# Reading a nanobody interface on FtsJ

The target is the cell division protein FtsJ from Cohnella, possibly a single domain of it: MKNLFLDDKRVAPDGYVLVKSVRQCIEYLERNAVARLSLDYNLGKNKPKGYRVALYMVRRKKFPPHITIHSNSPRGRMKMYRLLARHKPKGVSLEIRPLPTPLK

The binder is a nanobody, numbered sequentially along its chain, and it starts as: QVKLEESGGGLVQAGGSLRLSCAASGSTSSIFLVGWFRQAPGKEREFVADITLIGGRTYYADSVKGRFTIYRDNYKNTVYLQMNSLKPEDTAVYYCNALTDEADGDYWGQGTQVTVSS

Predicted complex (target, then binder):
């Protein structure tokens, strides 16, 4: 199984596959078994927010066992957290671990 | 901008079939996920089915699995919902939804009424 890191600017942690958009993230989730998913909220100007990956998981009832929200956006991370916490199965872990704002 | 237009709703007897269409216009090349939702009077809007347009992967709500089929026509920018073995509990307004790369919000159609009589 794979570990997936959604972020448009940061380097992925060791052992993580990097995806940079909601489209890339959803396509990866459809084709691969993912053990750990780490989500950002802001993914670039005029792009879908990471919240849309959370909605996708809820609608399809398909969750990685371990979900981290690493977004530094207070509103964005709480929006994703509330949605996932309300709908996730009991065996799915969910945590918030904000990361520093990446340099451009 | 994307505009979605649903059609194909109507009145049908239980056990019958309908095909809904969701036609997309405008900036359609960025659409990558299309879905159908429904809302019965006094109930929350619920997910019915969706399809990813690049991979063609489909997913269905348990209540419609085996009876409904979602599919696309690449030539017409149109996604269909074939509804077979219809039941009175399928009665609802059906809405099309699209997710694109070019905006941070979903696009929604205006809805089409489906009424299943006994």
């Amino acid at each position: 199984m794979k570990n997936l890191f959604l972020d448009d600017k940061r380097v992925a942690p060791d052992g993580y596959v990097l995806v940079k958009s909601v489209r890339q993230c959803i396509e990866y989730l459809e084709r691969n078994a993912v053990a750990r998913l780490s989500l950002d909220y802001n993914l670039g100007k005029n792009k879908p927010k990471g919240y849309r990956v959370a909605l996708y998981m809820v609608r399809r009832k398909k969750f990685p066992p371990h979900i981290t929200i690493h977004s530094n956006s207070p509103r964005g991370r709480m929006k994703m957290y509330r949605l996932l916490a309300r709908h996730k199965p009991k065996g799915v872990s969910l945590e918030i671990r904000p990361l520093p704002t990446p340099l451009k | 901008q994307v505009k979605l237009e649903e059609s194909g709703g109507g009145l049908v007897q239980a056990g019958g079939s309908l095909r809904l269409s969701c036609a997309a216009s405008g900036s359609t090349s960025s659409i990558f996920l299309v879905g159908w939702f429904r809302q019965a009077p006094g109930k929350e809007r619920e997910f019915v089915a969706d399809i990813t347009l690049i991979g063609g992967r489909t997913y269905y709500a348990d209540s419609v699995k085996g009876r409904f089929t979602i599919y696309r026509d690449n030539y017409k920018n149109t996604v269909y919902l074939q509804m077979n073995s219809l039941k009175p509990e399928d009665t609802a307004v059906y809405y099309c939804n699209a997710l694109t790369d070019e905006a941070d919000g979903d696009y929604w159609g205006q809805g089409t009424q489906v009424t299943v009589s006994s």

The site is mostly helical. One stretch of the target presents Val22, Arg23, Ile26, Glu27, Glu30 and Arg31, and another presents Arg52, Leu55, Tyr56, Arg59 and Arg60, with Pro48 and Lys61 in nearby loops. The nanobody meets it with all three CDR loops and part of its framework.

Every structure and outcome here is a computed prediction, and none rests on a binding measurement. Each variant is built on and compared with the reference, meaning the best design so far.

## L99F

Problem: What happens when Leu99 in the binder's CDR3 becomes phenylalanine?

Solution: The variant ranks higher and becomes the reference. Leu99 lay against the target's Arg52, while Phe99 also reaches Leu55 and Tyr56. The broader ring probably covers this nonpolar patch more fully. Other contacts rearrange, and the binder's Leu33 now meets Tyr56 too.

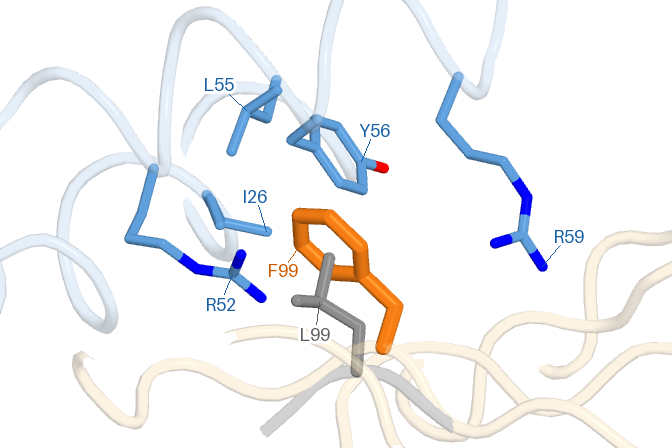
L99F near target Ile26, Arg52, Leu55, Tyr56 and Arg59, with the old binder laid onto the new pose; in close-ups the old side chain is gray, the new orange and target residues blue. Only one of the repeated predictions is pictured each time, with dashes for its possible hydrogen bonds; some don't hold up in repeat predictions, and the text doesn't count them.

## T52S/D101E

Problem: How does the binder fare with serine for Thr52 in CDR2 and glutamate for Asp101 in CDR3?

Solution: It ranks higher, and both substitutions are carried forward. Thr52 only rested against the target's Glu30, whereas Ser52 hydrogen-bonds to it. Glu101 keeps the salt bridge to target Arg23, and neighboring Glu102 gains a backbone hydrogen bond to target Arg52. Either substitution could be responsible.

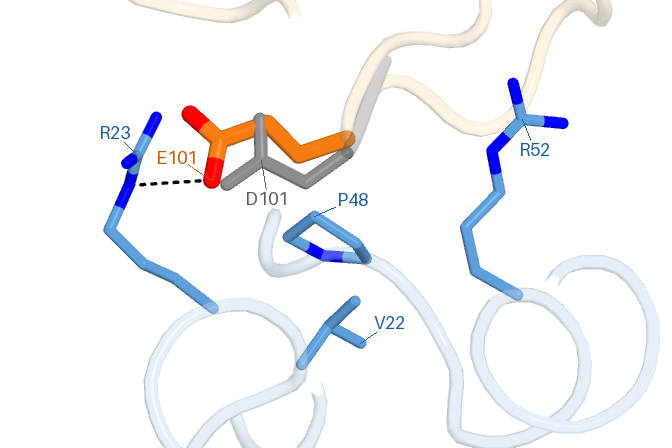
D101E with target Val22, Arg23, Pro48 and Arg52.

## S29T/D50R/G55S

Problem: CDR1 takes threonine at 29, and CDR2 takes arginine at 50 and serine at 55. What follows?

Solution: This variant ranks far lower. Thr29 retains a backbone hydrogen bond to target Arg23, and Ser55 adds a hydrogen bond to target Glu30. But Asp50 formed salt bridges with the target's Arg59 and Arg60, and Arg50 offers only a hydrogen bond to the Arg59 backbone. Placing positive charge beside arginines is the likeliest cost, though it is not tested alone.

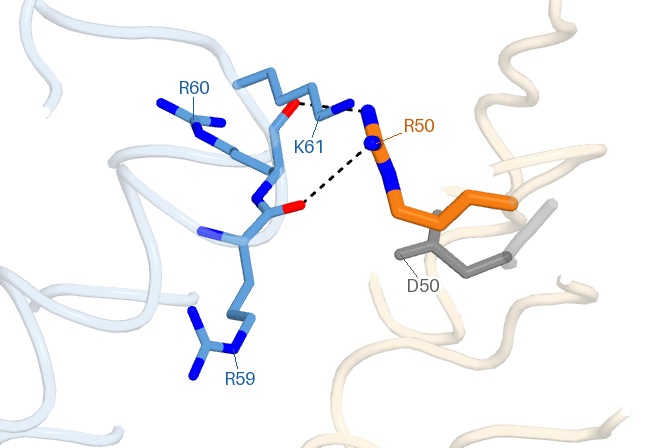
D50R with target Arg59, Arg60 and Lys61.

## L33Y

Problem: What does tyrosine do in place of Leu33 in CDR1?

Solution: The design ranks far lower. Leu33 nestled against the target's Tyr56, Arg59 and Arg60. Tyr33 gains a hydrogen bond to Glu30 but leaves Arg59, and the binder's Asp50 stops packing on Arg60. Leucine's shape apparently matters more than the new bond.

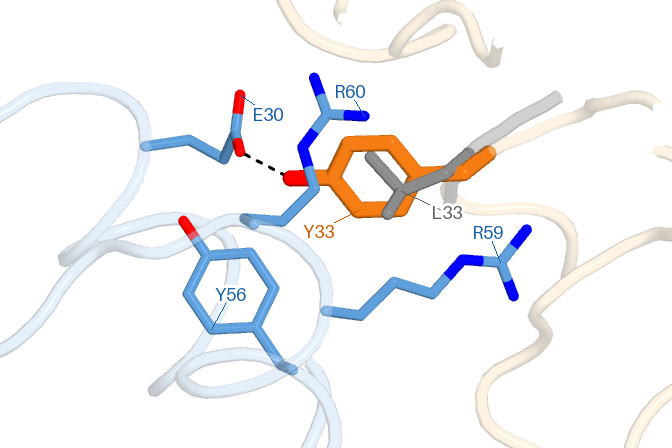
L33Y with target Glu30, Tyr56, Arg59 and Arg60.

## R57S/D104N

Problem: Suppose Arg57 in CDR2 becomes serine and Asp104 in CDR3 becomes asparagine. Where does the variant rank?

Solution: It ranks higher and is the new reference. Arg57 sat close to the like charge of target Lys62. Ser57 removes that pairing, keeps the backbone hydrogen bond to target Arg60, and adds hydrogen bonds to Glu30 and Arg60. Binder position 104 has no lasting contact before or after, so Ser57 is the more plausible, though unproven, cause.

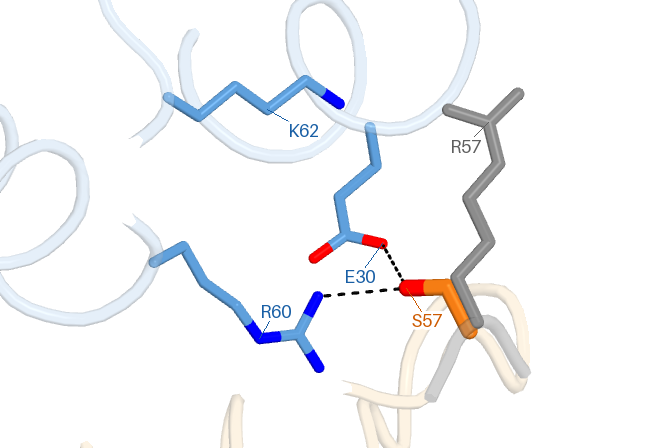
R57S with target Glu30, Arg60 and Lys62.

## L33T/E102R

Problem: What comes of threonine at 33 in CDR1 together with arginine at 102 in CDR3?

Solution: The pair ranks far lower. Thr33 touches target Arg60 but loses leucine's contacts with Tyr56 and Arg59, and the binder's framework residues Phe37 and Phe47 also leave Arg59. Arg102 keeps the backbone bond to target Arg52 but brings positive charge to a basic surface. Both changes could hurt.

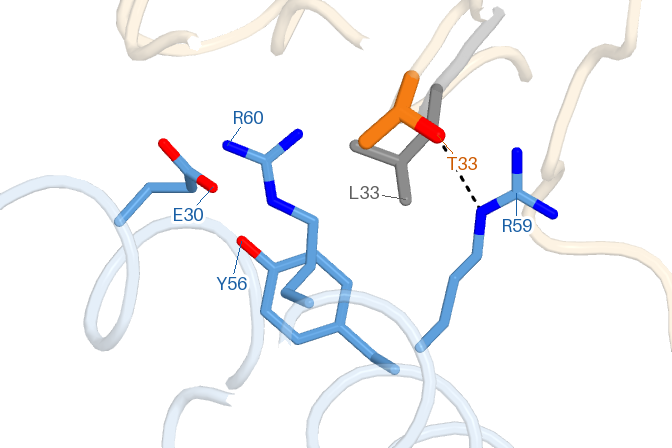
L33T with target Glu30, Tyr56, Arg59 and Arg60.

## F32L

Problem: How does the design respond when Phe32 in CDR1 becomes leucine?

Solution: Its rank is essentially unchanged, and the reference keeps Phe32. Leucine gives up the target's Val22 but still meets Arg23 and Ile26, and the binder's Ile54 now touches Ile26 as well. An aromatic ring seems dispensable here.

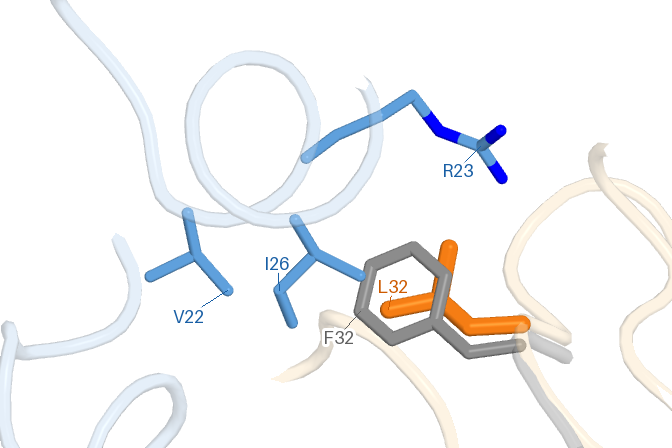
F32L with target Val22, Arg23 and Ile26.

## D50Y

Problem: What if Asp50 in CDR2 becomes tyrosine?

Solution: The variant ranks lower. Tyr50 packs against the target's Tyr56 and Arg60, but cannot replace aspartate's salt bridges to Arg59 and Arg60. The pose shifts, and the binder's Leu33 loses contact with those arginines. Lost charge and added bulk probably both contribute.

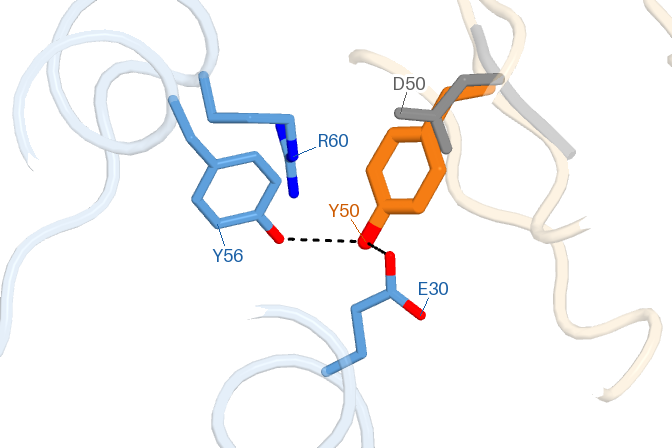
D50Y with target Glu30, Tyr56 and Arg60, the old binder laid onto the new pose.

## L33P/D106E

Problem: Proline replaces Leu33 in CDR1, and glutamate replaces Asp106 in CDR3. How does this compare?

Solution: It ranks far lower, and no reliable pose emerges, so new contacts cannot be read. In the reference, Leu33 rests on target Tyr56, Arg59 and Arg60, and Asp106 pairs with target Arg52. Glutamate preserves the charge, while proline shortens the side chain's reach and constrains the backbone, making it the stronger suspect.

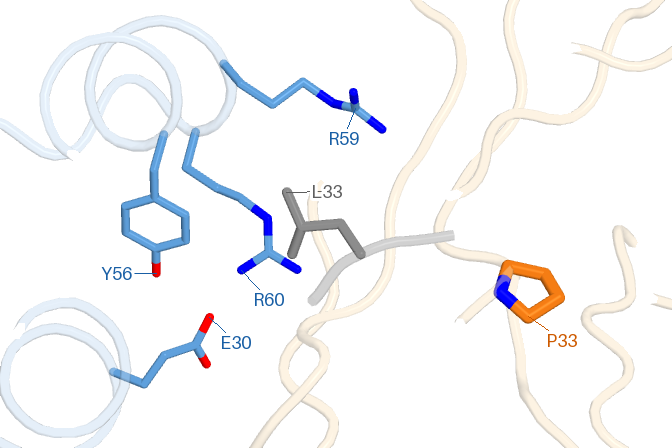
L33P with target Glu30, Tyr56, Arg59 and Arg60, the variant laid onto the earlier design's pose.

## L33G/S57A/F99Y

Problem: What results from glycine at 33, alanine at 57 and tyrosine at 99, one in each CDR?

Solution: The ranking is far lower, with the binder's placement uncertain. Glycine removes the side chain that met target Tyr56, alanine removes the hydroxyl near target Glu30 and Arg60, and tyrosine adds a hydroxyl to the ring that covered target Leu55. Their effects cannot be separated.

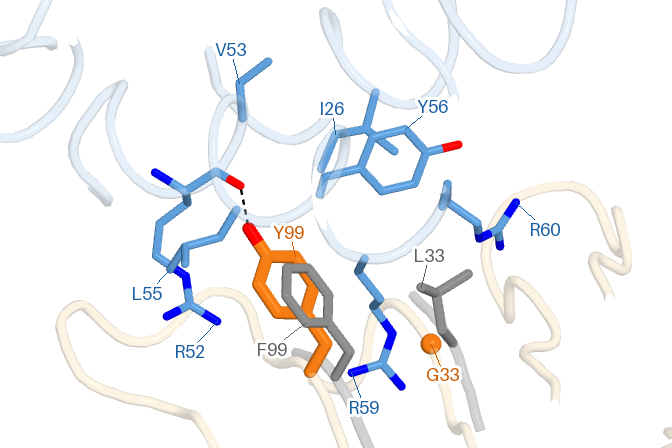
F99Y and L33G with target Ile26, Arg52, Val53, Leu55, Tyr56, Arg59 and Arg60.

## S30G/D50W

Problem: Where does the binder stand with glycine for Ser30 in CDR1 and tryptophan for Asp50 in CDR2?

Solution: It ranks far lower. Binder position 30 only grazes target Arg23 either way. Trp50 lies against target Arg59 without aspartate's salt bridges, and the binder's Leu33, Phe37 and Phe47 all lose that arginine. The large neutral ring probably crowds them out.

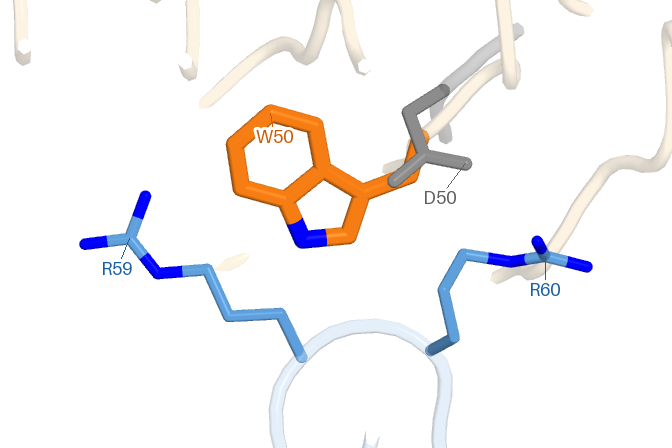
D50W with target Arg59 and Arg60.

## S52Y/T100E

Problem: What happens with tyrosine for Ser52 in CDR2 and glutamate for Thr100 in CDR3?

Solution: This combination ranks far lower and yields no trustworthy pose. Ser52 had hydrogen-bonded to target Glu30, and the Thr100 backbone to target Arg52. Tyrosine may be too large for serine's place, but there are no new contacts to confirm this or to clear Glu100.

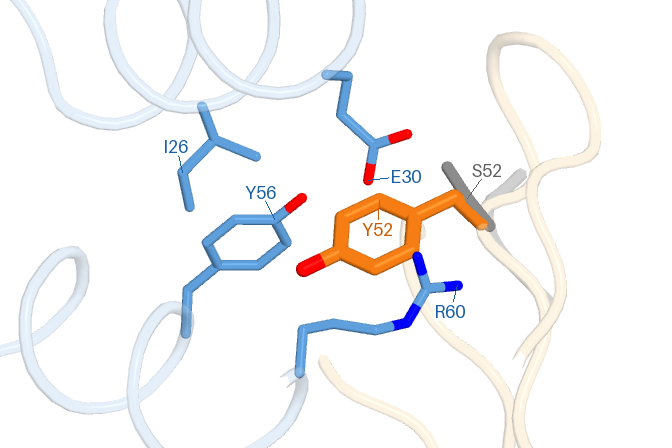
S52Y with target Ile26, Glu30, Tyr56 and Arg60, the variant laid onto the earlier design's pose.

## F32L/G55T/D106N

Problem: Leucine enters CDR1 at 32, threonine CDR2 at 55, and asparagine CDR3 at 106. What is the effect?

Solution: The variant ranks higher, and all three substitutions join the reference. Gly55 scarcely reached target Glu30, whereas Thr55 hydrogen-bonds to it and packs against Glu30 and Arg31. Leu32 keeps only target Arg23, and Asn106 gives up the salt bridge to target Arg52. Since F32L alone made little difference, Thr55 is the most appealing explanation, though it is not isolated.

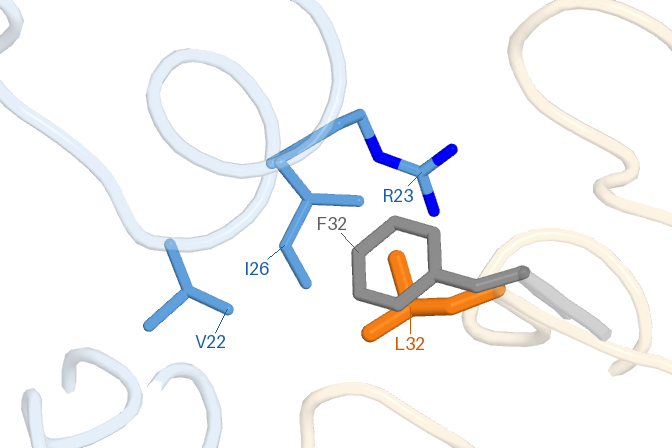
F32L with target Val22, Arg23 and Ile26.

## L33Y/T55S/E102K

Problem: How do tyrosine at 33 in CDR1, serine at 55 in CDR2 and lysine at 102 in CDR3 fare together?

Solution: They rank far lower. Tyr33 touches the target's Ile26, Tyr56 and Arg60 and hydrogen-bonds to Glu30, but again abandons Arg59, as does the binder's Phe37. Ser55 keeps its bond to Glu30 without threonine's packing, and Lys102 keeps the backbone bond to target Arg52 while reversing charge. L33Y was very costly alone and may account for much of this.

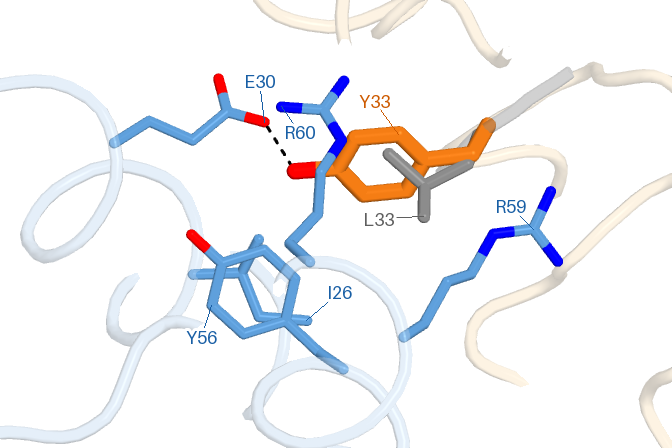
L33Y with target Ile26, Glu30, Tyr56, Arg59 and Arg60.

## L33I/D50E

Problem: What follows when Leu33 in CDR1 becomes isoleucine and Asp50 in CDR2 becomes glutamate?

Solution: The design ranks lower. Ile33 still meets target Tyr56 and Arg59 and adds Arg60, and Glu50 keeps the salt bridges, though it no longer packs on Arg59. The binder's Ser57 loses its backbone bond to Arg60, and its Tyr59 leaves target Lys61. Altered branching or length may nudge these neighbors, but the contacts explain the drop only partly.

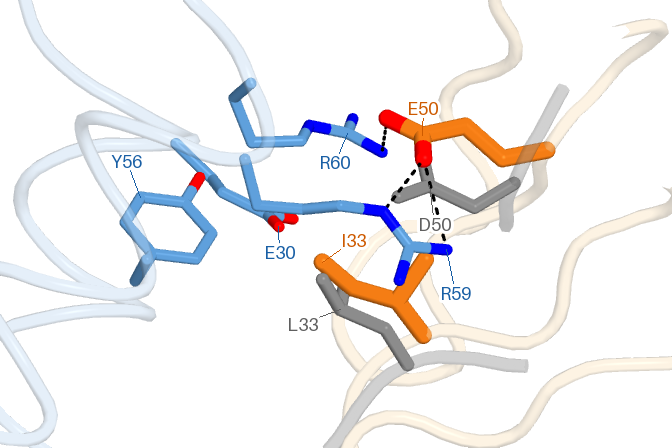
L33I and D50E with target Glu30, Tyr56, Arg59 and Arg60.

## Y59G

Problem: What does glycine do in place of the binder's Tyr59 in CDR2?

Solution: The variant ranks about level with the reference, which keeps tyrosine. The ring's contacts with target Arg60 and Lys61 vanish, while the binder's Leu33 regains Arg60. This packing appears to contribute little, or is readily compensated.

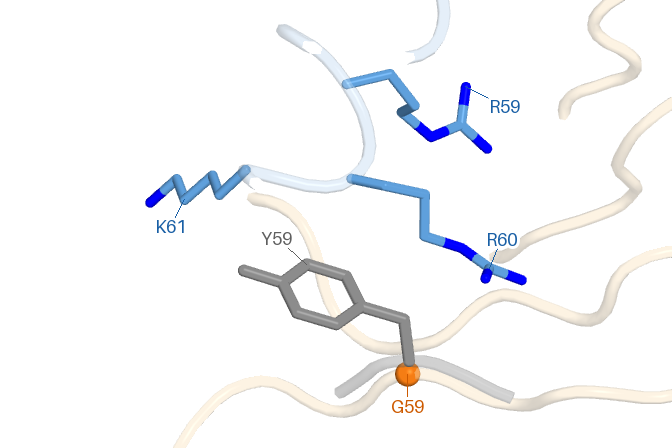
Y59G with target Arg59, Arg60 and Lys61.

## T55F

Problem: How does phenylalanine compare with Thr55 in CDR2?

Solution: It ranks lower. Phe55 still lies against the target's Glu30 and Arg31 but cannot hydrogen-bond to the carboxylate, and the binder's Ile54 loses target Ile26. A small hydroxyl-bearing side chain seems better suited to this charged spot.

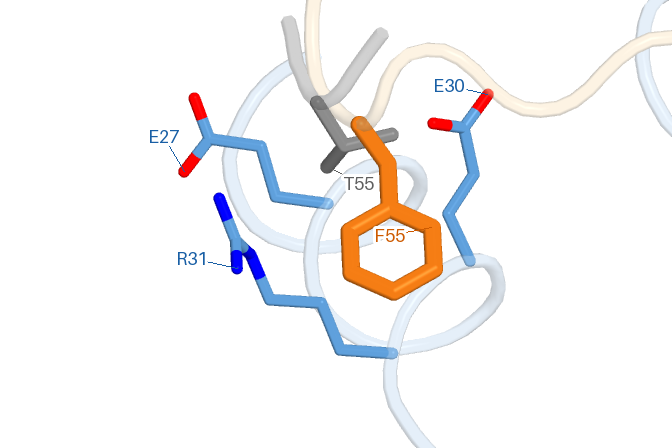
T55F with target Glu27, Glu30 and Arg31.

## The resulting design

The best design carries F32L/T52S/G55T/R57S/L99F/D101E/D104N/D106N and ranks far higher than the start, with a confidently predicted interface. Its sequence is: QVKLEESGGGLVQAGGSLRLSCAASGSTSSILLVGWFRQAPGKEREFVADISLITGSTYYADSVKGRFTIYRDNYKNTVYLQMNSLKPEDTAVYYCNAFTEEANGNYWGQGTQVTVSS

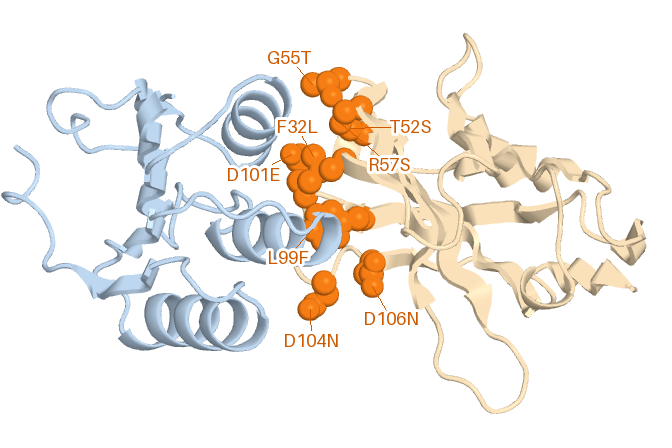
The final complex, with the target pale blue, the binder pale orange and side chains that differ from the start as orange spheres.

## What this target wants from a binder

The predictions favor a closely fitted center around the target's Tyr56, Arg59 and Arg60. On the binder, that means leucine at 33 and aspartate at 50, with framework Phe37 against Arg59. Every variant altering 33 or 50 ranks lower, although most carry other changes too. Beside them, phenylalanine at 99 covers the target's Arg52, Leu55 and Tyr56.

Around target Glu30 and Arg60, the predictions favor small hydroxyl-bearing residues in CDR2: Ser52, Thr55 and Ser57. In CDR3, the preferred designs keep an acid at 101 for target Arg23 and backbone hydrogen bonds to target Arg52. The binder's aromatic rings at 32 and 59 appear optional.

The changes to avoid are bulky rings at binder positions 33, 50, 55 and probably 52, and most likely also a shortened side chain at 33 or positive charge facing the target's arginines. An added hydrogen bond is no guarantee of tighter predicted binding when the central packing is disturbed.